Scientist: The target is geranylgeranylglyceryl phosphate synthase from Bacteroidota, with this sequence: MAKTSIYDSLVQARASGQKQLAVLVDPDKAEGGQLSRLAALAEESKVDYFFVGGSLIVQDRLEECLQLLRSVSSIPRILFPGSAFQISDLADGLLFLSLISGRNAELLIGSHVIAAPYLKRSRLEVLPTGYMLVDGGAPTTVSYISNTFPIPADKDDIAACTAMAGEMLGLKMIFLDAGSGARQPVSTAMIEAVARSVDLPLIVGGGIRTPERALANVQAGADLIVVGNALETDPGLMRAMAQAIHSASRSEFASK

The starting design is a 63-residue minibinder: SDDDDEEEFYRRQDEAMDQGKRQLRQVYEEVEDEEVFRELFQEIEREFYREARELIEEYFASQ

Computed backbone of the complex, before any changes:
């Protein structure tokens, strides 16, 4: 049977009201034994995706991480790249991030021109993603490196219009990101505003530290929650996060 | 028609990427300070993008 693409799976999940969890893995911070245990817990918890990426990753660390995840788990591995050097056929897909919340032309479309020949020849599923930084109450590495200002936390209309523009320009999903280490996640009001403004899978990450917040975010309209930083300090939280998120999923039979 | 020109273009693109990756590995092995590593990483990345862009321009100018 033909393998369902990651994009088709995300669209189908949104259409059927299924809520999903991605676990963010930073190859530079993960040791082999710890990574194997994390991957096994992710399988047990029914985590839906691994997002694999970091700001300052060398190829060997990335590929060691991808190989180990593949050896322990069948969960799809999606690259969350910080640079062109993070393209590897050992993953299943790649978030092709356009930083639409900012005015940095290189992060909007510039570096993509350079990456395109490599991606065109790769076997990766390329996922055109409208990447939107939202103010999470603390400076973030991505905000500093990108030299961009995040969308203010209470400007739901700006976030909604930015996402609408991304949809009209042909992006296939939206990613609202408060950033690693954020003190506050993206508000449920902003999630609601964006979710009702576009017909795209909506990814939300940054600062989500409790199952209750994860549940609130998917109830507000997020389709895929990304958690990394909280799991670095409390790996036992993974099952609770997954259970809370999945509990918000609609059953096709329950909607009769 | 020039399948050989296209193959050479991609070969040179791959060489530029491999060189960037080797430079990053060397810096990763030699530099302990995270801020210094970040600065060097960004410099290597900028040089890679400049070189890759030049290869694109050369190839299409020759067509």
């Amino acid at each position: 049977m033909a393998k369902t693409s990651i994009y088709d799976s995300l669209v189908q999940a949104r259409a059927s009201g299924q809520k999903q969890l991605a676990v963010l893995v930073d190859p530079d911070k993960a040791e082999g034994g710890q990574l194997s245990r994390l991957a096994a817990l992710a399988e047990e918890s029914k985590v839906d995706y691994f997002f694999v990426g970091g700001s300052l990753i060398v190829q060997d660390r990335l590929e060691e991480c991808l190989q180990l995840l593949r050896s322990v788990s069948s969960i799809p591995r999606i690259l969350f790249p910080g640079s062109a050097f993070q393209i590897s056929d050992l993953a299943d897909g790649l978030l092709f991030l356009s930083l639409i919340s900012g005015r940095n032309a290189e992060l909007l479309i510039g570096s993509h021109v350079i990456a395109a020949p490599y991606l065109k020849r790769s076997r990766l599923e390329v996922l055109p993603t409208g990447y939107m930084l939202v103010d999470g109450g603390a400076p973030t590495t991505v905000s500093y490196i990108s030299n961009t200002f995040p969308i203010p936390a209470d400007k739901d209309d700006i976030a909604a219009c930015t996402a609408m523009a991304g949809e009209m320009l042909g992006l296939k999903m939206i990613f609202l990101d408060a950033g690693s280490g954020a003190r506050q996640p993206v508000s449920t009001a902003m999630i609601e505003a964006v979710a009702r403004s576009v017909d795209l899978p909506l990814i939300v990450g940054g600062g989500i530290r409790t199952p209750e917040r994860a549940l609130a975010n998917v109830q507000a309209g997020a389709d895929l929650i990304v958690v990394g930083n909280a799991l670095e300090t409390d790996p036992g939280l993974m099952r609770a996060m997954a259970q809370a998120i999945h509990s918000a999923s609609r059953s096709e039979f329950a909607s009769k | 028609s020039d399948d050989d020109d296209e193959e050479e273009f991609y070969r040179r693109q791959d060489e530029a990427m491999d060189q960037g990756k080797r430079q990053l590995r060397q810096v990763y092995e030699e530099v302990e300070d995270e801020e210094v590593f970040r600065e060097l990483f960004q410099e290597i990345e900028r040089e890679f993008y400049r070189e890759a862009r030049e290869l694109i321009e050369e190839y299409f100018a020759s067509q």

What site does it cover?

Colleague: Its two helices lie across a largely hydrophobic stretch of the target, from loop residues Leu56, Val58, Ala84 and Phe85 to helical Ile114 and Tyr118. Charged target residues, including Asp60, Glu106 and Arg121, border it. All the structures and outcomes here are computational predictions about the interface, not measurements.

Scientist: What does the replacement A52L do in the binder's second helix?

Colleague: It is expected to hurt badly. Ala52 rests against target Ile114, and with leucine there the binder cannot be placed reliably. The larger side chain probably lacks room.

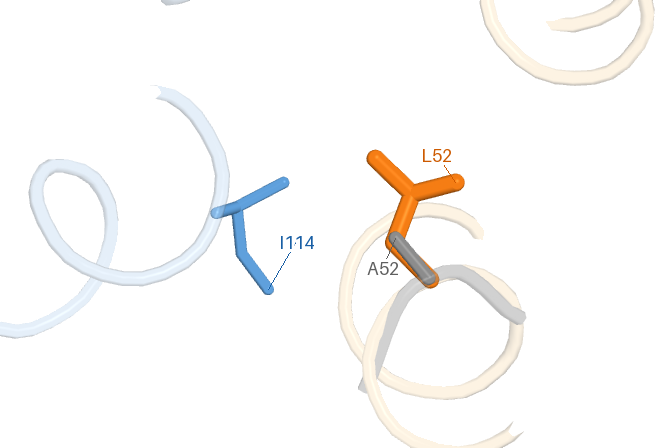
A52L beside target Ile114, with the old side chain gray, the new one orange and the target's residues blue. Throughout, dashed lines are the polar contacts of just the one model drawn; the text follows the consensus of the predictions, so the two can differ.

Scientist: And D14H, in the first helix?

Colleague: The modelled interface deteriorates. Asp14 forms a salt bridge with target Arg121, whereas histidine leans on target Tyr118. Binder Glu6 and Glu7 take up pairing with the arginine, but apparently do not compensate, and binder Tyr49 loses its hydrogen bond to the backbone of target Ala84.

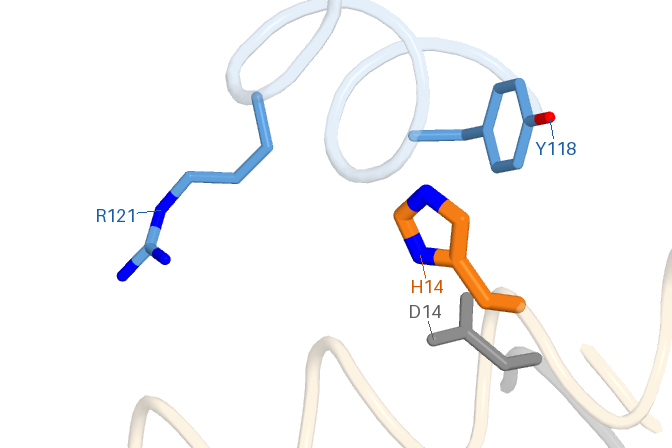
D14H with target Tyr118 and Arg121.

Scientist: What about Q13N+E34S, one replacement in each helix?

Colleague: That pair is expected to hurt severely. Gln13 lies against target Tyr118 and makes a backbone hydrogen bond to it, while Glu34 has no lasting target contact. The variant yields no dependable bound arrangement, so contacts cannot show which replacement is responsible.

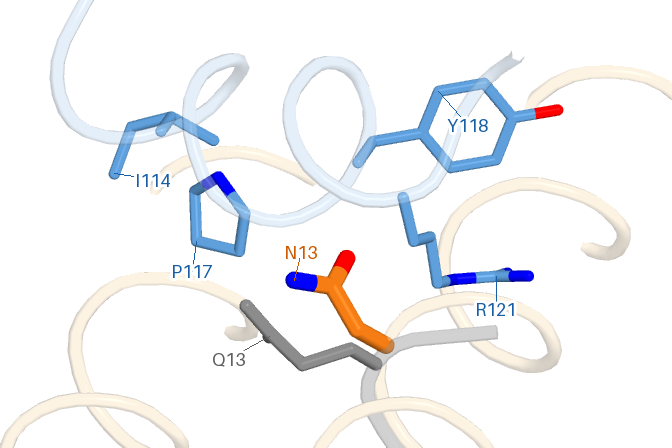
Q13N with target Ile114, Pro117, Tyr118 and Arg121.

Scientist: Suppose E34K reverses that charge on its own.

Colleague: The modelled interface is essentially unchanged. Neither glutamate nor lysine engages the target consistently, which may be why the charge matters little. Binder Tyr10 adds a contact with target Pro117, but the starting sequence remains the working design.

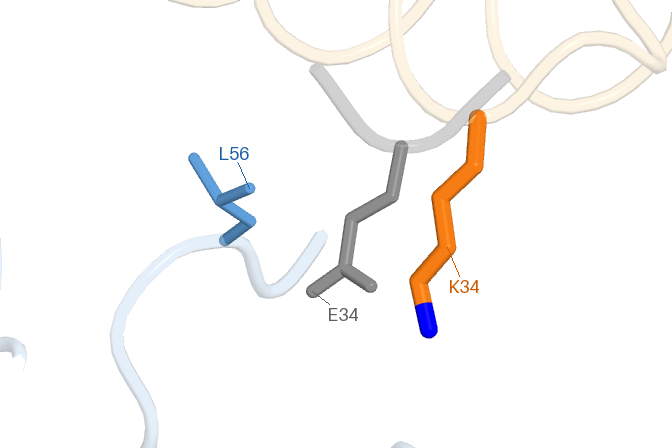
E34K with target Leu56.

Scientist: How does Q13A fare?

Colleague: It is expected to make little difference. Alanine preserves both the contact and the backbone hydrogen bond with target Tyr118, suggesting that glutamine's side-chain amide is dispensable. The replacement is not kept.

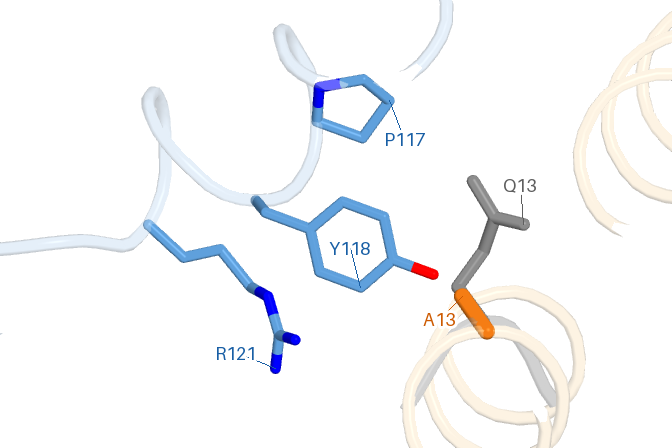
Q13A beside target Pro117, Tyr118 and Arg121.

Scientist: What happens with Y28R+F41Y, which changes an aromatic residue in each helix?

Colleague: The modelled interface improves, and this becomes the working design. Tyr41 retains phenylalanine's contact with target Leu56, and also touches target Ile57 and hydrogen-bonds to its backbone. Arg28 stays against target Val58, but gives up tyrosine's hydrogen bonds to target Asp28 and Arg61 and sits near the latter's positive charge. A hydroxyl meeting the loop backbone is a plausible source of the gain, though neither replacement appears alone.

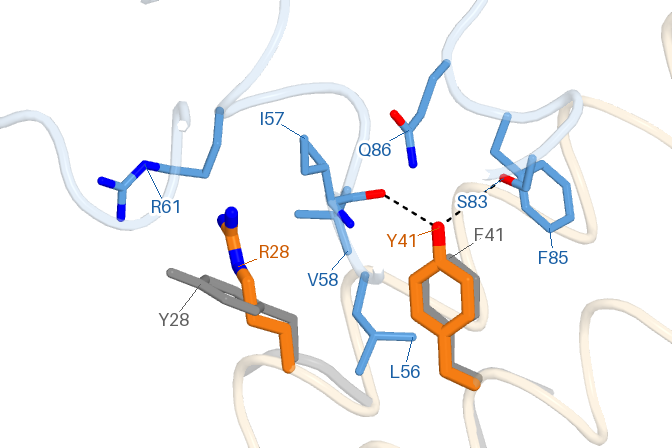
Y28R+F41Y with target residues including Leu56, Ile57, Val58 and Arg61.

Scientist: From there, what does D14L+Y41S do?

Colleague: It is expected to hurt greatly. Leu14 trades the salt bridge to target Arg121 for contact with target Tyr118. Little Ser41 loses tyrosine's hold on target Leu56 and Ile57, hydrogen bond included, and binder Gln13 lets go of Tyr118. Both ends of the interface suffer, so either replacement could contribute.

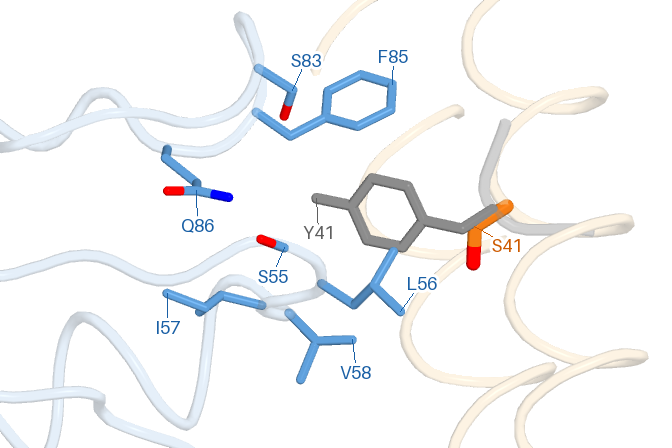
Y41S with target residues including Leu56, Ile57 and Phe85.

Scientist: And L24F, in the first helix?

Colleague: The modelled interface deteriorates sharply. Leu24 nestles against target Phe85, while phenylalanine meets target Ile57 and Val58 instead. Two hydrogen bonds disappear, from binder Tyr41 to the Ile57 backbone and from binder Lys21 to target Gln59. The rigid ring seems to disturb its neighbours despite being suitably hydrophobic.

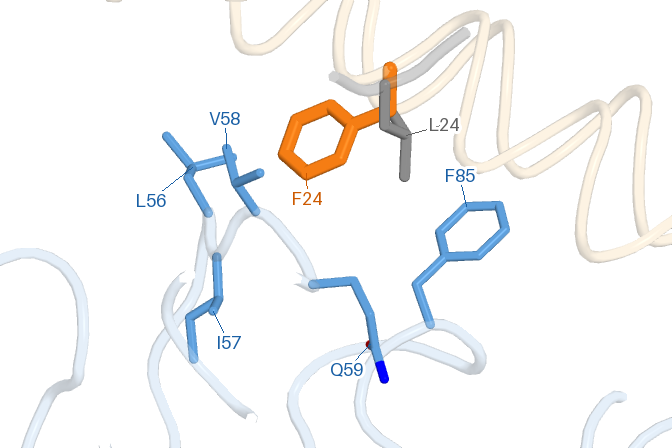
L24F among target Leu56, Ile57, Val58, Gln59 and Phe85.

Scientist: What about two serines, R28S+I56S?

Colleague: Together they are expected to hurt. Ser28 only grazes target Val58, and Ser56, in the second helix, loses isoleucine's contacts with target Val113 and Ile114. Binder Lys21 also loses its hydrogen bond to target Gln59, and binder Arg53 its contact with Ile114. Reduced hydrophobic coverage is a likely cause, though the cost cannot be divided between the two.

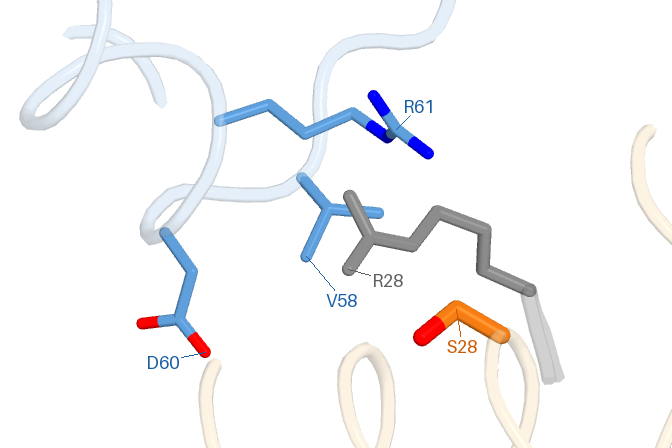
R28S with target Val58, Asp60 and Arg61.

Scientist: K21R keeps the positive charge in the first helix. What is its effect?

Colleague: It is expected to help, and it joins the working design. Lysine touches and hydrogen-bonds to target Gln59. Arginine still lies along Gln59, but also contacts target Phe85 and hydrogen-bonds to the target backbone at Phe85 and Ile87. Its guanidinium group offers several donors, which probably suits the loop's carbonyls. The gain comes even though binder Arg28 slips off target Val58.

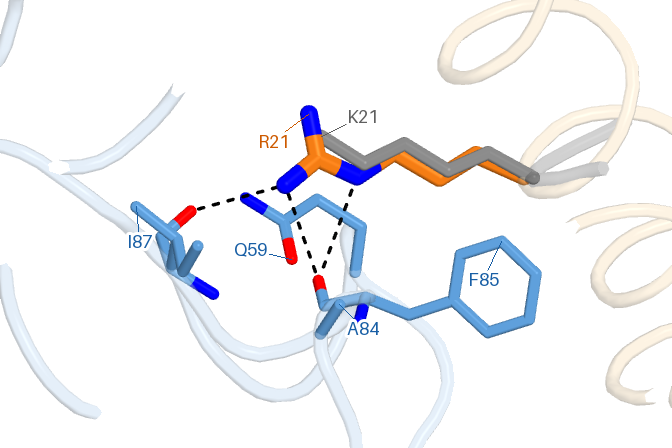
K21R with target Gln59, Ala84, Phe85 and Ile87.

Scientist: How about Q13N+R25K, both in the first helix?

Colleague: Here the modelled interface deteriorates. Yet Asn13 retains the contact and backbone hydrogen bond with target Tyr118, and Lys25 touches and forms a salt bridge with target Asp60, as arginine does. The contacts do not explain this result.

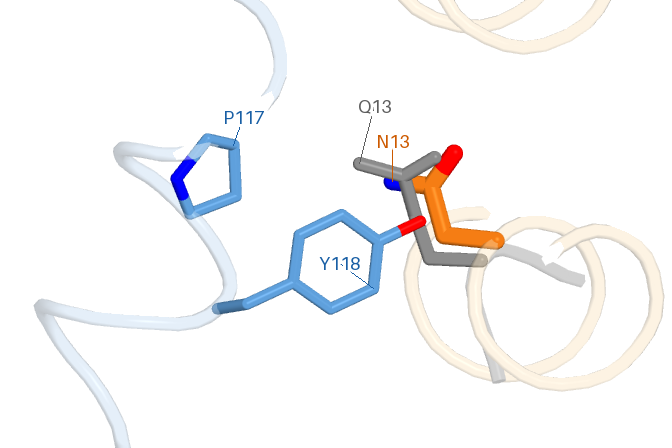
Q13N beside target Pro117 and Tyr118.

Scientist: What does Y10W+M17W do to that helix's fit?

Colleague: It is expected to hurt a great deal. Trp10 keeps tyrosine's contact with target Arg121 and also touches target Pro117. Met17 spans target Ala84, Phe85 and Tyr118, but Trp17 misses Phe85. Binder Gln13 comes away from Tyr118, and binder Arg21 exchanges its hydrogen bond to the Phe85 backbone for one to Tyr118. Bulk at position 17 may distort the centre of the interface, although Trp10 could share the blame.

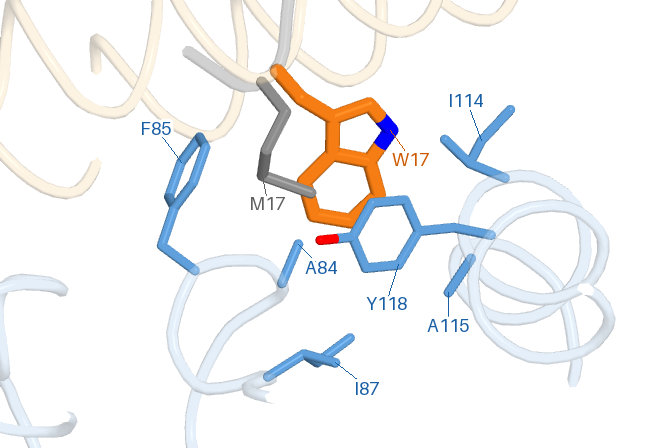
M17W with target residues including Ala84, Phe85 and Tyr118.

Scientist: And the isomer replacement I56L?

Colleague: The modelled interface holds about level. Binder Ile56 rests on target Val113 and Ile114, while leucine merely brushes those two and Pro117. Gains elsewhere, including a hydrogen bond from binder Gln13 to target Arg121, may offset the looser fit. The working design keeps isoleucine.

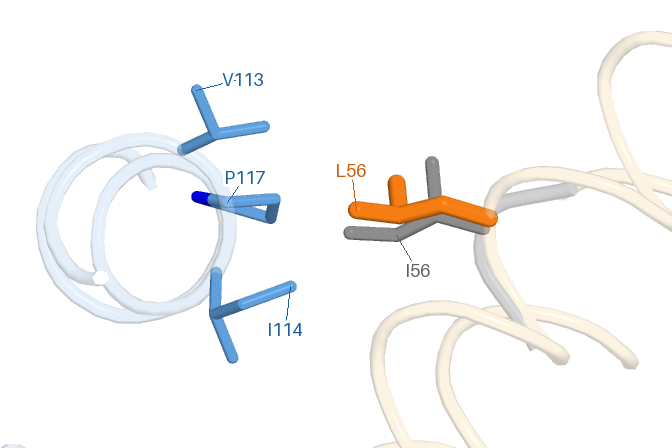
I56L with target Val113, Ile114 and Pro117.

Scientist: What if two arginines become leucines, R21L+R53L?

Colleague: That variant is expected to hurt. Leu21 still touches target Gln59 and Phe85, and Leu53 still touches target Ile114. But leucine's side chain cannot supply Arg21's hydrogen bonds to the target backbone or Arg53's salt bridge to target Glu106. Packing alone appears insufficient at one or both positions.

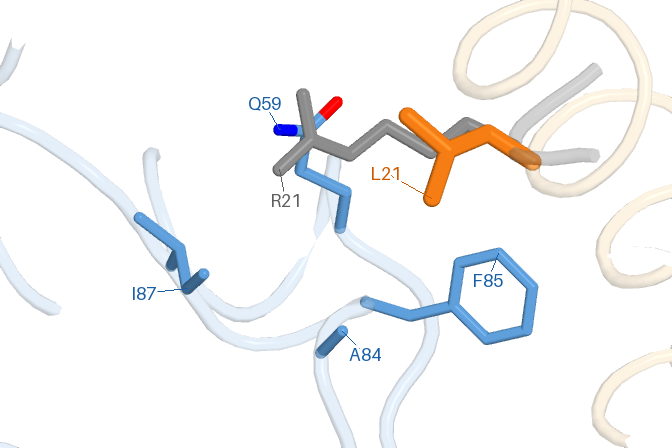
R21L with target Gln59, Ala84, Phe85 and Ile87.

Scientist: What comes of E35D, in the second helix?

Colleague: It is expected to be neutral, and is not carried forward. Neither acid has a persistent partner on the target, so shortening the side chain presumably costs little. Binder Arg28 regains contact with target Val58 without evident benefit.

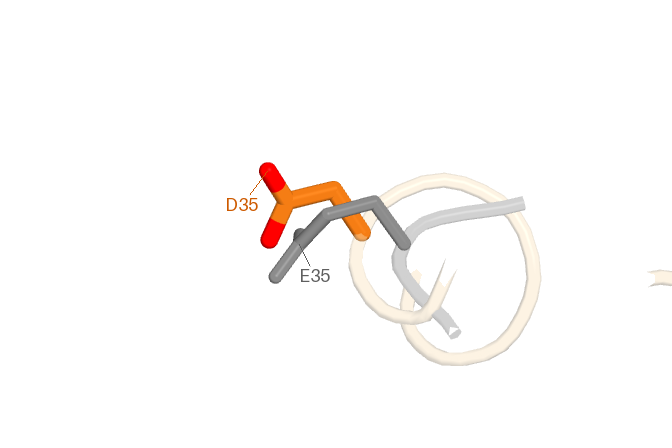
E35D, with no target residue near enough to be drawn.

Scientist: And Q13L+E34R?

Colleague: With this pair the modelled interface improves, and both enter the working design. Leu13 keeps the contact and backbone hydrogen bond with target Tyr118 and extends to target Pro117. Arg34, like glutamate, finds no steady partner. A nonpolar side chain against those two rings is the likelier explanation, but the changed charge at position 34 could contribute.

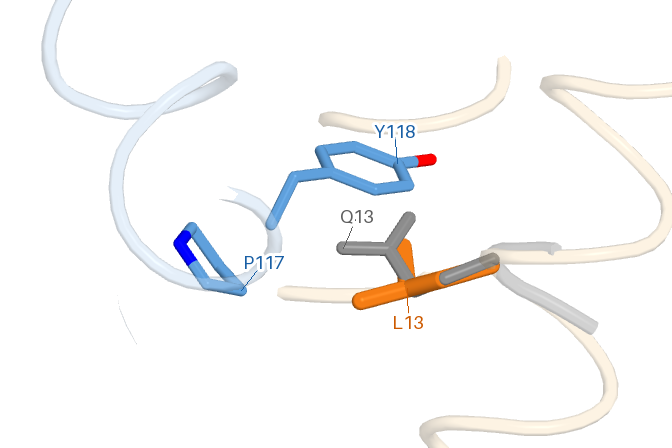
Q13L beside target Pro117 and Tyr118.

Scientist: How does Y10M+F48L fare, with one replacement per helix?

Colleague: The modelled interface deteriorates steeply. Met10 maintains tyrosine's contacts with target Pro117 and Arg121. Phe48, however, bridges target Phe85, Ile114 and Tyr118, and leucine reaches only Phe85. Binder Arg53 and Ile56 also lose Ile114, though binder Ala52 gains it. Losing the bridging ring probably matters most, but this variant does not isolate it.

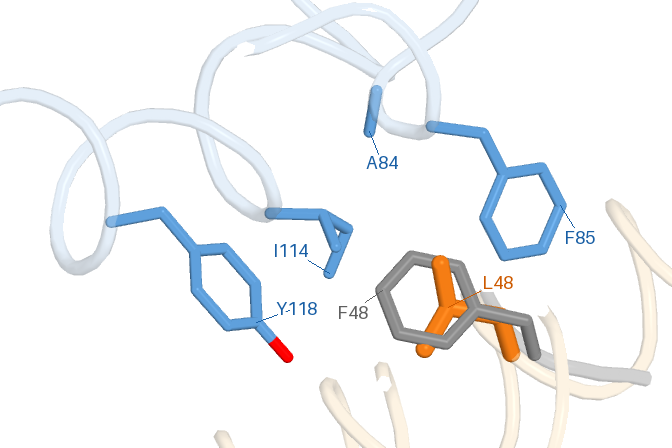
F48L among target Ala84, Phe85, Ile114 and Tyr118.

Scientist: Which design is best overall?

Colleague: The one carrying Q13L+K21R+Y28R+E34R+F41Y. Its modelled interface improves greatly on the start and is predicted with confidence. In this model binder Arg28 forms a salt bridge with target Asp28, while remaining near target Arg61. Its sequence is: SDDDDEEEFYRRLDEAMDQGRRQLRQVREEVEDREVFRELYQEIEREFYREARELIEEYFASQ

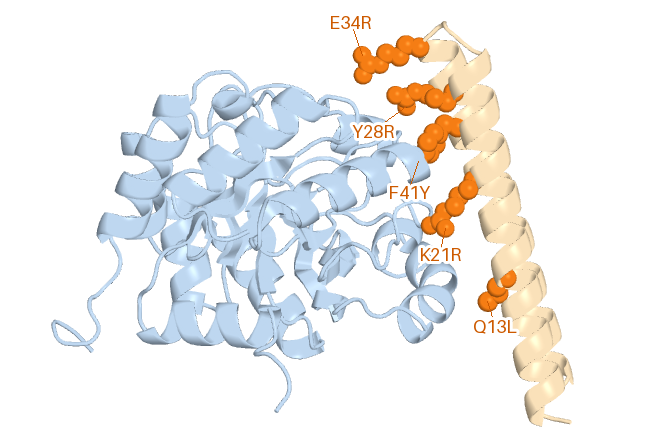
The whole final complex, with the target pale blue, the binder pale orange and the side chains that differ from the start as orange spheres.

Scientist: So what does this target want from a binder?

Colleague: The predictions favor a closely fitted hydrophobic centre, with binder Met17, Leu24 and Phe48 around target Phe85, and binder Phe48, Tyr49 and Ile56 against target Ile114. Binder position 52 seems to need a small residue, while leucine at 13 appears to suit target Pro117 and Tyr118.

They also favor side chains that both pack and hydrogen-bond to the target's loop backbone. Binder Arg21 is the clearest case, with Tyr41 and Tyr49 following the same pattern. Around the edge, the favored design keeps binder Asp14, Arg25 and Arg53 paired with target Arg121, Asp60 and Glu106, respectively.

Scientist: And what should a design avoid?

Colleague: The predictions argue against leucine at binder position 52, phenylalanine at 24 and histidine at 14. With less certainty, because the replacements come in pairs, they disfavor tryptophan at 17, asparagine at 13, serine at 56, and losing the rings at 41 and 48 or the arginines at 21 and 53. Single replacements at 34 and 35 change little. Overall, they favor reaching the target's backbone without crowding the hydrophobic centre.